# Nanobody variants against prephenate dehydrogenase

The target is prephenate dehydrogenase from Gammaproteobacteria: MNDTQRQTVLAHLRDSLKAAYQQALDADTRLDALASENLAQFESVLKTGSGFTVEAVRFKPYVEELGQDLVALEASEAFAADLEPLARKLALLLQTLARFKATA

The starting nanobody, numbered sequentially along its chain, is: QVQLVESGGGVVQPGRSLRLSCAASGFTFGSFEMGWYRQAPGKQRELVASILTGRDLTAYADSVKGRFTISRDNSKNTMYLQMNSLKPEDTAVYYCAKRDYENWSPDFDYWGQGTQVTVSS

Predicted complex (target, then binder):
Amino acid sequence: MNDTQRQTVLAHLRDSLKAAYQQALDADTRLDALASENLAQFESVLKTGSGFTVEAVRFKPYVEELGQDLVALEASEAFAADLEPLARKLALLLQTLARFKATA
Amino acid sequence: QVQLVESGGGVVQPGRSLRLSCAASGFTFGSFEMGWYRQAPGKQRELVASILTGRDLTAYADSVKGRFTISRDNSKNTMYLQMNSLKPEDTAVYYCAKRDYENWSPDFDYWGQGTQVTVSS
């Protein structure tokens, strides 16, 4: 992968992460409202085996982990190998956020 | 010990701009979220904007999108809120806040004392 291709991929990931952060803020605001009404249980929003190191009852901590992953990817000597798990985790998070919005 | 100090509030006419500053101190490098909240008299405190430090990831409440910009200067440990096209509805006490995601708390860990912003003719 040449440098132009790497920068294009990184730009797309940054844009997706910005969208994920805004979606996570919206989802967490809804979760806060549900918790104040005793309508939500405090369980991790992503299940074990998601590939994430963090386990949290809100979405924003997962976006932070992906942000750390993106910084590491930008400095990576094994770009393609490090890209795969980041992309999988980001896709799962975005899918989960979309499902939460549709059903909350 | 984390301390947050807001400044830059004041009284301005509608349509004008203000820039709020939040000077942060007493922390070591780590993953955390910072944000601006506001509370108008008789209303609940509401999120205005937030930023994940070191990632340049920002998010905004709908009521301020396109008018407000959150930013941070890492060299000064200072967060800013540029508020353009101010409306009377923006009148509130503005607070900066910090969350440490390593604790996985739903509440913010630290709050400033607040700075008053008043928008009136």

Every structure and outcome here is a computed prediction, and none has been measured.

## Around the target's Tyr21 and Glu64

The first round changes the binder's serine 50 to valine, leucine 52 to arginine and tyrosine 101 to alanine. Ser50 hydrogen-bonds to target Tyr21, Leu52 rests against target Tyr21, Val63 and Glu64, and Tyr101 covers target Lys60, Pro61 and Glu64. The set is predicted to impair binding, so the starting design stays. The variant cannot be placed reliably on the target. Valine lacks serine's hydroxyl and arginine brings charge to a partly nonpolar patch, so either could contribute.

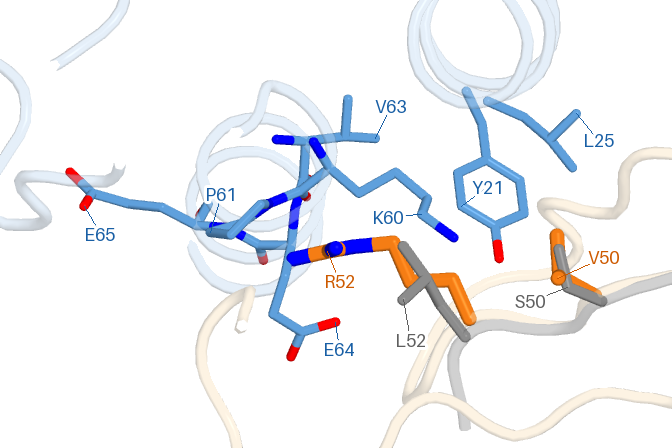
Leucine 52 to arginine and serine 50 to valine, overlaid on the earlier pose near target Tyr21, Val63 and Glu64, with old side chains gray, new ones orange and target residues blue. The close-ups each come from a single predicted structure, whose polar contacts are dashed; a bond that most other predictions lack is treated as absent in the text.

Next come arginine 55 to isoleucine, leucine 57 to isoleucine and tryptophan 104 to serine. On the target, the arginine forms a salt bridge with Glu64, hydrogen-bonds to the Gly67 backbone and lies along Gly67, Gln68 and Val71. The leucine meets target Leu17, Lys18 and Tyr21, and the tryptophan meets target Val54. Predicted binding improves greatly, making this the best design so far. Ile55 makes a backbone hydrogen bond to target Arg14, Ile57 keeps leucine's partners, and Ser104 only grazes the target loop. Shedding two bulky side chains may let the binder settle better.

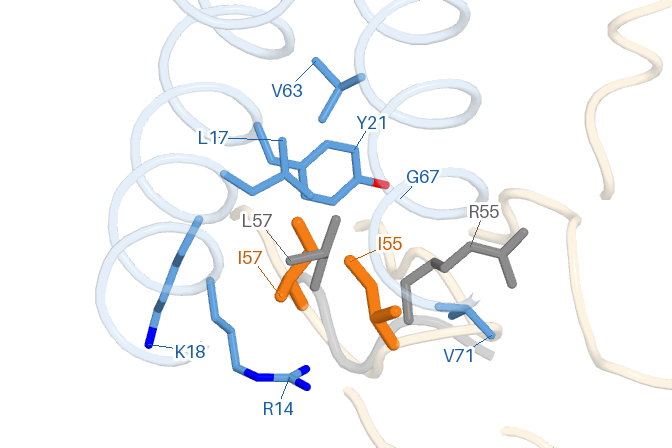
Leucine 57 to isoleucine and arginine 55 to isoleucine, with target Arg14, Leu17, Lys18, Tyr21 and Gly67.

On that new background, round three tries serine 50 to isoleucine, isoleucine 51 to leucine and serine 104 to valine. Ser50 and the backbone of Ile51 both hydrogen-bond to target Tyr21, while Ser104 skims target Val54, Glu55 and Ala56. These mutations are predicted to impair binding severely and are dropped. No dependable complex emerges, and losing the hydroxyl at position 50 is again one possible cause.

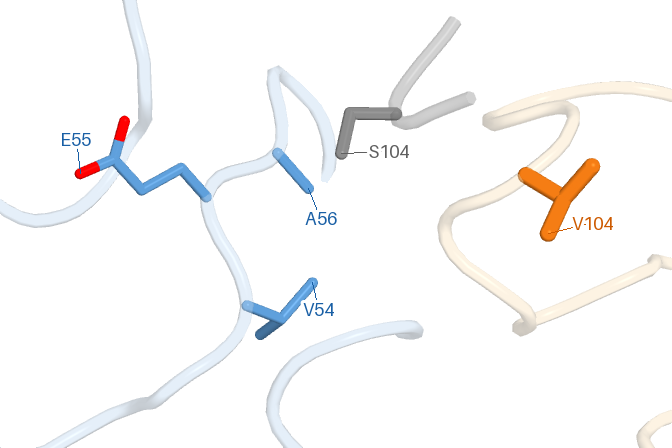
Serine 104 to valine, overlaid on the earlier pose beside target Val54, Glu55 and Ala56.

Round four combines serine 50 to glutamate, isoleucine 55 to histidine and proline 106 to leucine. The first two positions hydrogen-bond to target Tyr21 and Arg14 respectively, and the proline sits against target Val57 and Arg58. The prediction is a large impairment of binding, with the binder's placement uncertain. Valine, isoleucine and glutamate are all larger than serine, so space at position 50 may be tight, although none is tested alone.

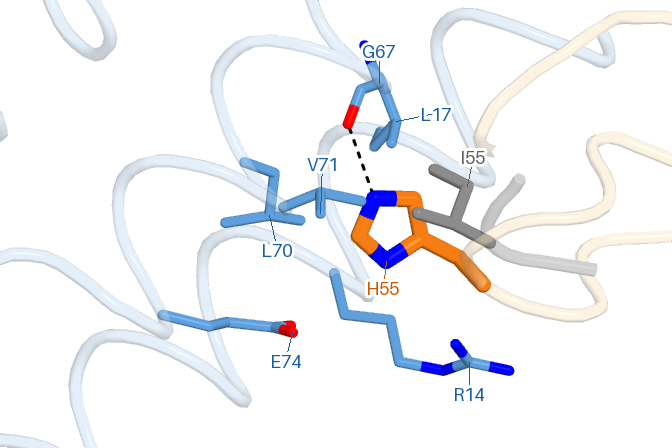
Isoleucine 55 to histidine, among target Arg14, Leu17, Gly67 and Val71.

## Across the target's Leu25 and Lys60

The fifth round changes phenylalanine 32 to tyrosine, alanine 59 to asparagine and tyrosine 101 to proline. Phe32 brushes target Glu64, Tyr101 leans on it, and Ala59 nestles among target Tyr21, Gln22 and Leu25. Predicted binding is essentially unchanged, and the mutations are not kept. Tyr32 and Pro101 make only glancing contact, and Asn59 holds target Tyr21 and Leu25 but loses Gln22. Elsewhere, binder Arg99 reaches target Pro61 while binder Leu47 leaves target Leu25, so gains and losses may cancel.

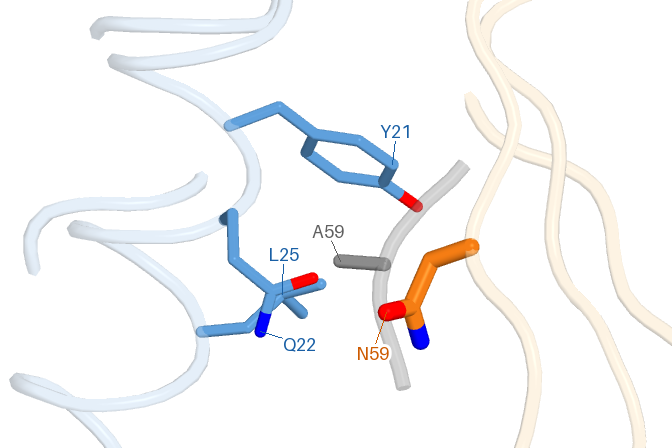
Alanine 59 to asparagine, beside target Tyr21, Gln22 and Leu25.

Round six brings glutamate 33 to glutamine, alanine 59 to asparagine and proline 106 to aspartate. Glu33 forms a salt bridge with target Lys60 and hydrogen-bonds to target Tyr21 and, through backbone, to target Glu64. Ala59 sits by target Leu25, and Pro106 by target Val57 and Arg58. Binding is predicted to be strongly impaired, and no trustworthy arrangement results. Glutamine has nearly glutamate's shape but no charge, which makes the lost salt bridge a suspect.

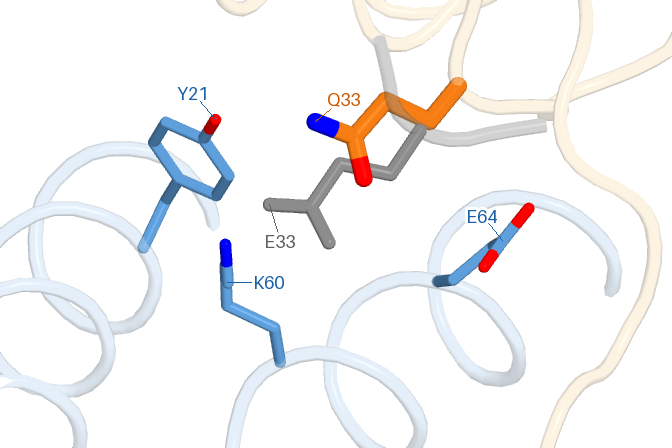
Glutamate 33 to glutamine, with target Tyr21, Lys60 and Glu64.

Glutamate 33 to glutamine then appears with threonine 58 to isoleucine and serine 105 to valine. Whereas Glu33 pairs with target Lys60, Thr58 hardly reaches target Tyr21 and Ser105 has no consistent partner. This combination is also predicted to impair binding greatly, leaving the complex ill defined. A similar result with different companions strengthens the suspicion that the charge at position 33 matters.

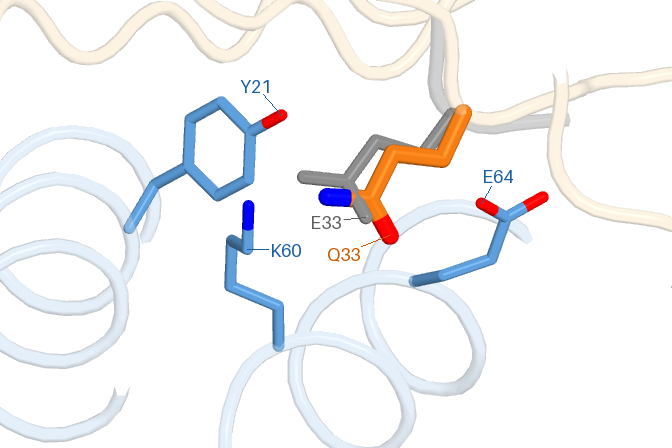
Glutamate 33 to glutamine, overlaid on the earlier pose near target Tyr21, Lys60 and Glu64.

Round eight tests phenylalanine 32 to leucine, glutamate 33 to glutamine and serine 104 to tryptophan. Besides the salt bridge to target Lys60, the old residues supply light touches on target Glu64 and the loop around target Val54. A severe impairment of binding is predicted, with no reliable geometry to inspect. Gln33 is the common thread in these three rounds, though restoring the bulky tryptophan could add a cost of its own.

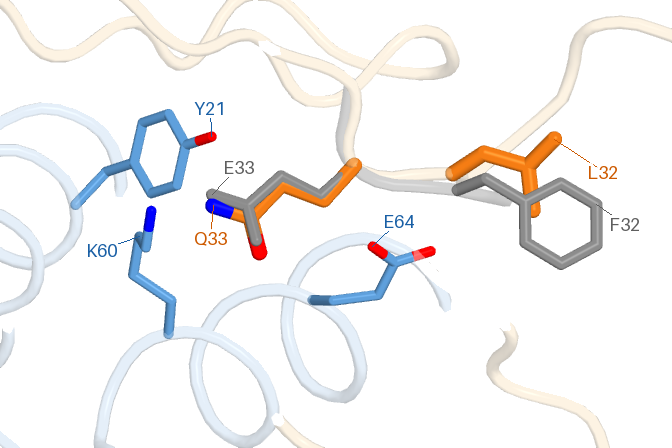
Glutamate 33 to glutamine and phenylalanine 32 to leucine, overlaid on the earlier pose by target Tyr21, Lys60 and Glu64.

## The target's Val54 loop and the adjoining helix

The ninth round changes isoleucine 57 to leucine, tyrosine 101 to proline and serine 104 to threonine. Ile57 lies on target Leu17, Lys18 and Tyr21, Tyr101 on target Glu64, and Ser104 at the edge of the target loop. Together they are predicted to improve binding, and all three enter the best design so far. Leu57 keeps the same partners, Pro101 has no lasting contact, and Thr104 fits against target Val54, Ala56 and Pro61. Threonine's extra methyl group may fill a small gap, and proline may stiffen the binder's CDR3 loop, but their contributions cannot be separated.

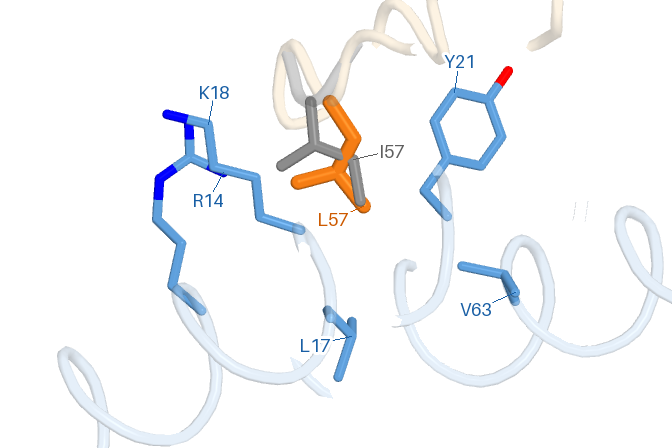
Isoleucine 57 to leucine, against target Leu17, Lys18 and Tyr21.

Round ten makes a single mutation, serine 31 to methionine, at a CDR1 position that now has no stable target contact. It is predicted to improve binding and is carried forward. Met31 lies against target Gly67 and Gln68. Glycine has no side chain and leaves a shallow hollow on a helix, which a long, flexible, nonpolar methionine probably covers better than serine can.

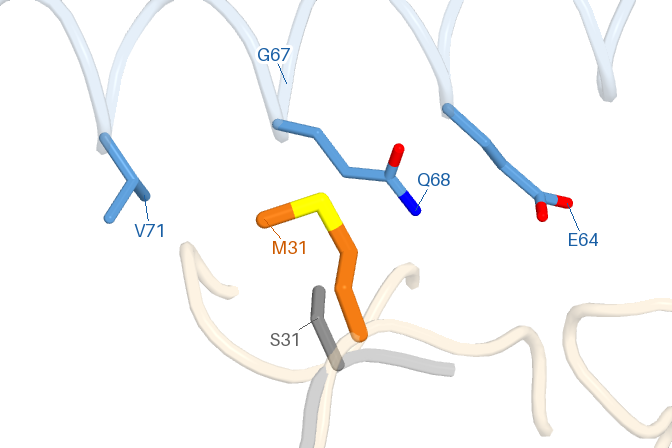
Serine 31 to methionine, near target Glu64, Gly67, Gln68 and Val71.

Round eleven changes only arginine 99 to tyrosine, in CDR3, where the arginine holds its positive charge close to that of target Lys60. The mutation is predicted to impair binding sharply and is discarded. Tyr99 finds no steady partner. Binder Leu52 gains contacts, but binder Lys65 loses its salt bridge to target Asp26, and Thr104 slips off target Val54. The local contacts do not explain this outcome, since removing a repulsion should help. Perhaps the arginine supports the shape of its own loop.

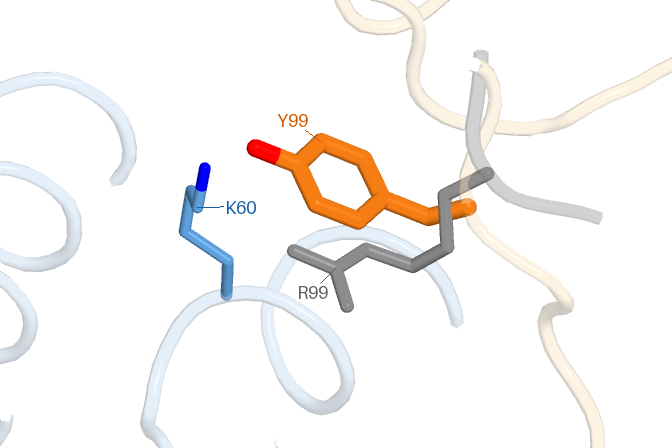
Arginine 99 to tyrosine, beside target Lys60.

## CDR2 along the target's Tyr21 helix

The twelfth round combines glutamate 33 to arginine, isoleucine 55 to valine and leucine 57 to aspartate. Glu33 pairs with target Lys60, Ile55 contacts target Arg14 and Gly67, and Leu57 covers target Leu17, Lys18 and Tyr21. Predicted binding is heavily impaired, and the binder has no well-defined position. Arg33 would face another positive charge and Asp57 would press a carboxylate onto a largely nonpolar surface, both plausible penalties.

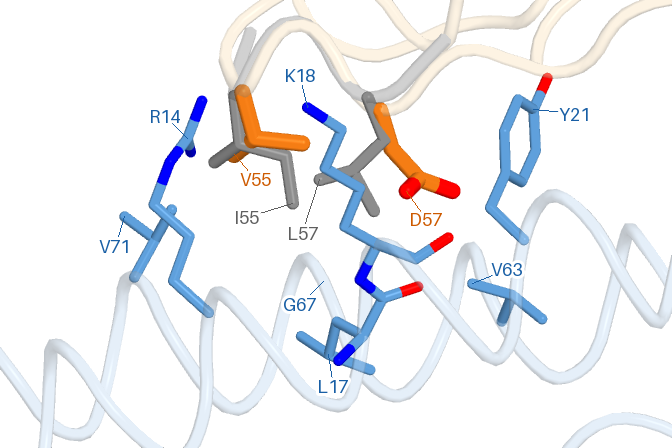
Isoleucine 55 to valine and leucine 57 to aspartate, overlaid on the earlier pose near target Arg14, Leu17, Lys18 and Tyr21.

Next, alanine 59 to asparagine is tried alone, replacing the methyl group tucked among target Tyr21, Gln22 and Leu25. This is predicted to impair binding greatly. The binder adopts a different pose, in which Asn59 makes no persistent contact. A larger, polar side chain seems to suit this spot poorly in the present design. Yet the same mutation is part of the neutral fifth round, so its cost apparently depends on the surrounding sequence.

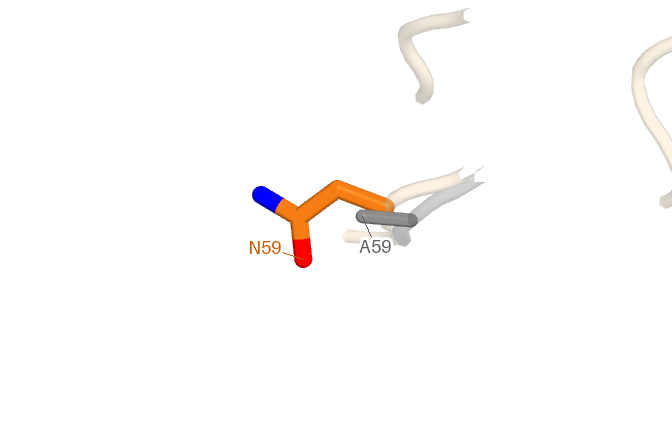
Alanine 59 to asparagine, with the earlier binder overlaid on the new pose and no target residue near enough to draw.

Round fourteen introduces methionine 31 to threonine, isoleucine 51 to lysine and leucine 52 to asparagine. Met31 covers target Gly67 and Gln68, Ile51 grazes target Tyr21, and Leu52 sits against target Tyr21 and Glu64. The result is a large predicted impairment of binding. Thr31 loses hold of the helix, Lys51 still only grazes the tyrosine, and Asn52 gives up that ring while hydrogen-bonding to target Glu64. Binder Ile55 also loses its bond to target Arg14. New polar contacts seemingly fail to repay the lost packing.

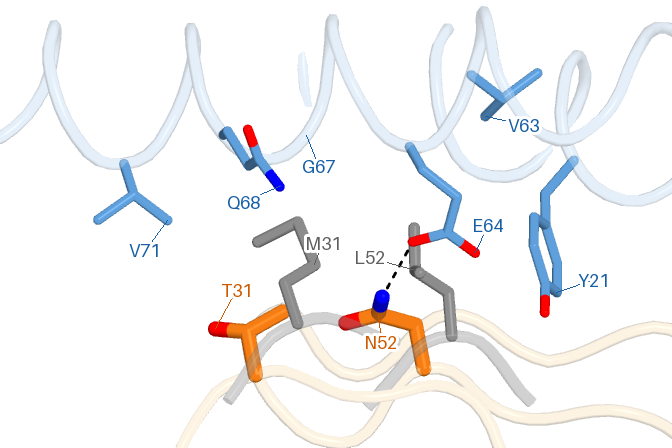
Leucine 52 to asparagine and methionine 31 to threonine, with target Tyr21, Glu64, Gly67 and Gln68.

In round fifteen the mutations are isoleucine 51 to tryptophan, leucine 57 to glutamate and alanine 59 to serine. All three old residues border target Tyr21, Ile51 only loosely, with Leu57 extending to target Leu17 and Ala59 to target Leu25. Binding is predicted to be severely impaired, and the modelled complex is too uncertain to read. As with aspartate earlier, an acid at position 57 may be hard to bury, though the other mutations could share the blame.

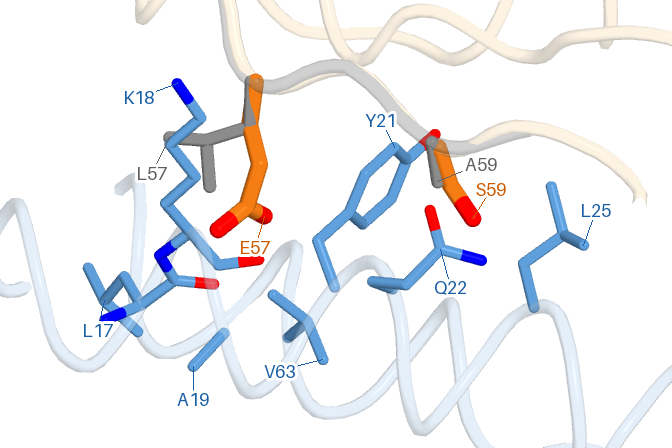
Leucine 57 to glutamate and alanine 59 to serine, overlaid on the earlier pose along target Leu17, Lys18, Tyr21, Gln22 and Leu25.

Round sixteen changes aspartate 56 to lysine, threonine 58 to valine and alanine 59 to leucine. Asp56 and Thr58 lightly touch target Arg14 and Tyr21 respectively, while Ala59 fits against target Tyr21, Gln22 and Leu25. The trio is predicted to impair binding strongly, with no convincing placement. Leucine may be too large for alanine's niche, and Lys56 may repel the target's arginine.

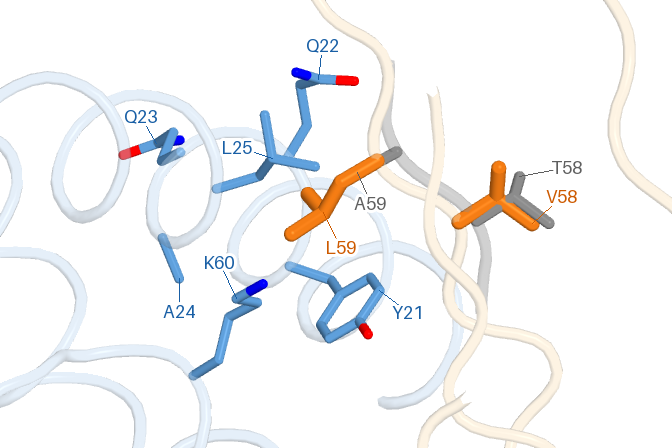
Alanine 59 to leucine and threonine 58 to valine, overlaid on the earlier pose near target Tyr21, Gln22 and Leu25.

Round seventeen tries alanine 59 to isoleucine, threonine 104 to glutamine and proline 106 to valine. Ala59 occupies the same niche, Thr104 meets target Val54, Ala56 and Pro61, and Pro106 rests on target Arg58. Predicted binding is greatly impaired. Ile59 keeps alanine's partners and Val106 adds target Asp28 and Lys60, but Gln104 merely brushes target Arg58. Binder Ser50, Leu52 and Ile55 each lose some packing, which suggests that the larger side chains nudge CDR2 out of its seat.

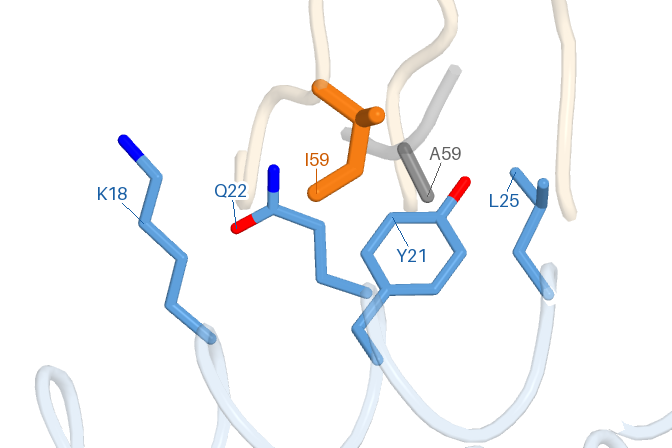
Alanine 59 to isoleucine, among target Lys18, Tyr21, Gln22 and Leu25.

## The whole interface

The best design overall is the one from round ten: QVQLVESGGGVVQPGRSLRLSCAASGFTFGMFEMGWYRQAPGKQRELVASILTGIDLTAYADSVKGRFTISRDNSKNTMYLQMNSLKPEDTAVYYCAKRDPENTSPDFDYWGQGTQVTVSS

It carries serine 31 to methionine, arginine 55 to isoleucine, tyrosine 101 to proline and tryptophan 104 to threonine, with position 57 back at leucine. Together these are predicted to improve binding greatly over the start, and the interface is modelled with confidence.

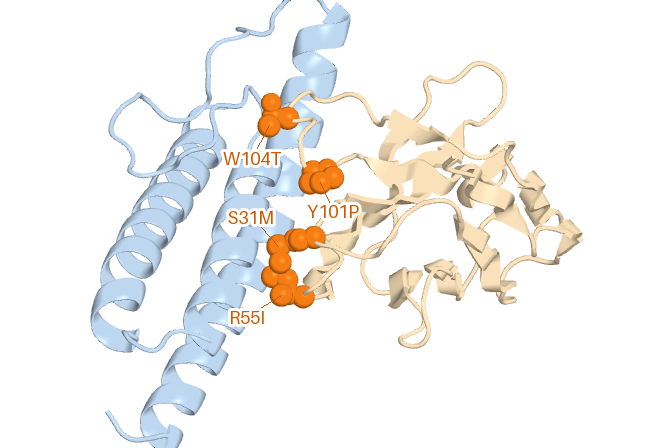
The whole final complex, with the target pale blue, the binder pale orange and side chains that differ from the start as orange spheres.

The predictions favor a binder that surrounds the target's Tyr21 with a small hydrogen-bonding serine at 50, aliphatic side chains at 52 and 57, and a compact alanine at 59. They also favor a negative charge at 33 facing target Lys60, and methionine at 31 over target Gly67 and Gln68. Isoleucine at 55, proline at 101 and threonine at 104 accompany predicted gains, while the framework's Leu47, Tyr60 and Lys65 extend the contact to target Leu25, Gln22 and Asp26.

The predictions argue against neutralizing or reversing the binder's charge at 33, enlarging 50 or 59, placing polar or charged groups at 52 or 57, and swapping Arg99 for tyrosine, despite the like charge nearby. Only positions 31, 59 and 99 are tested singly, so the other preferences are inferences from mutations made together.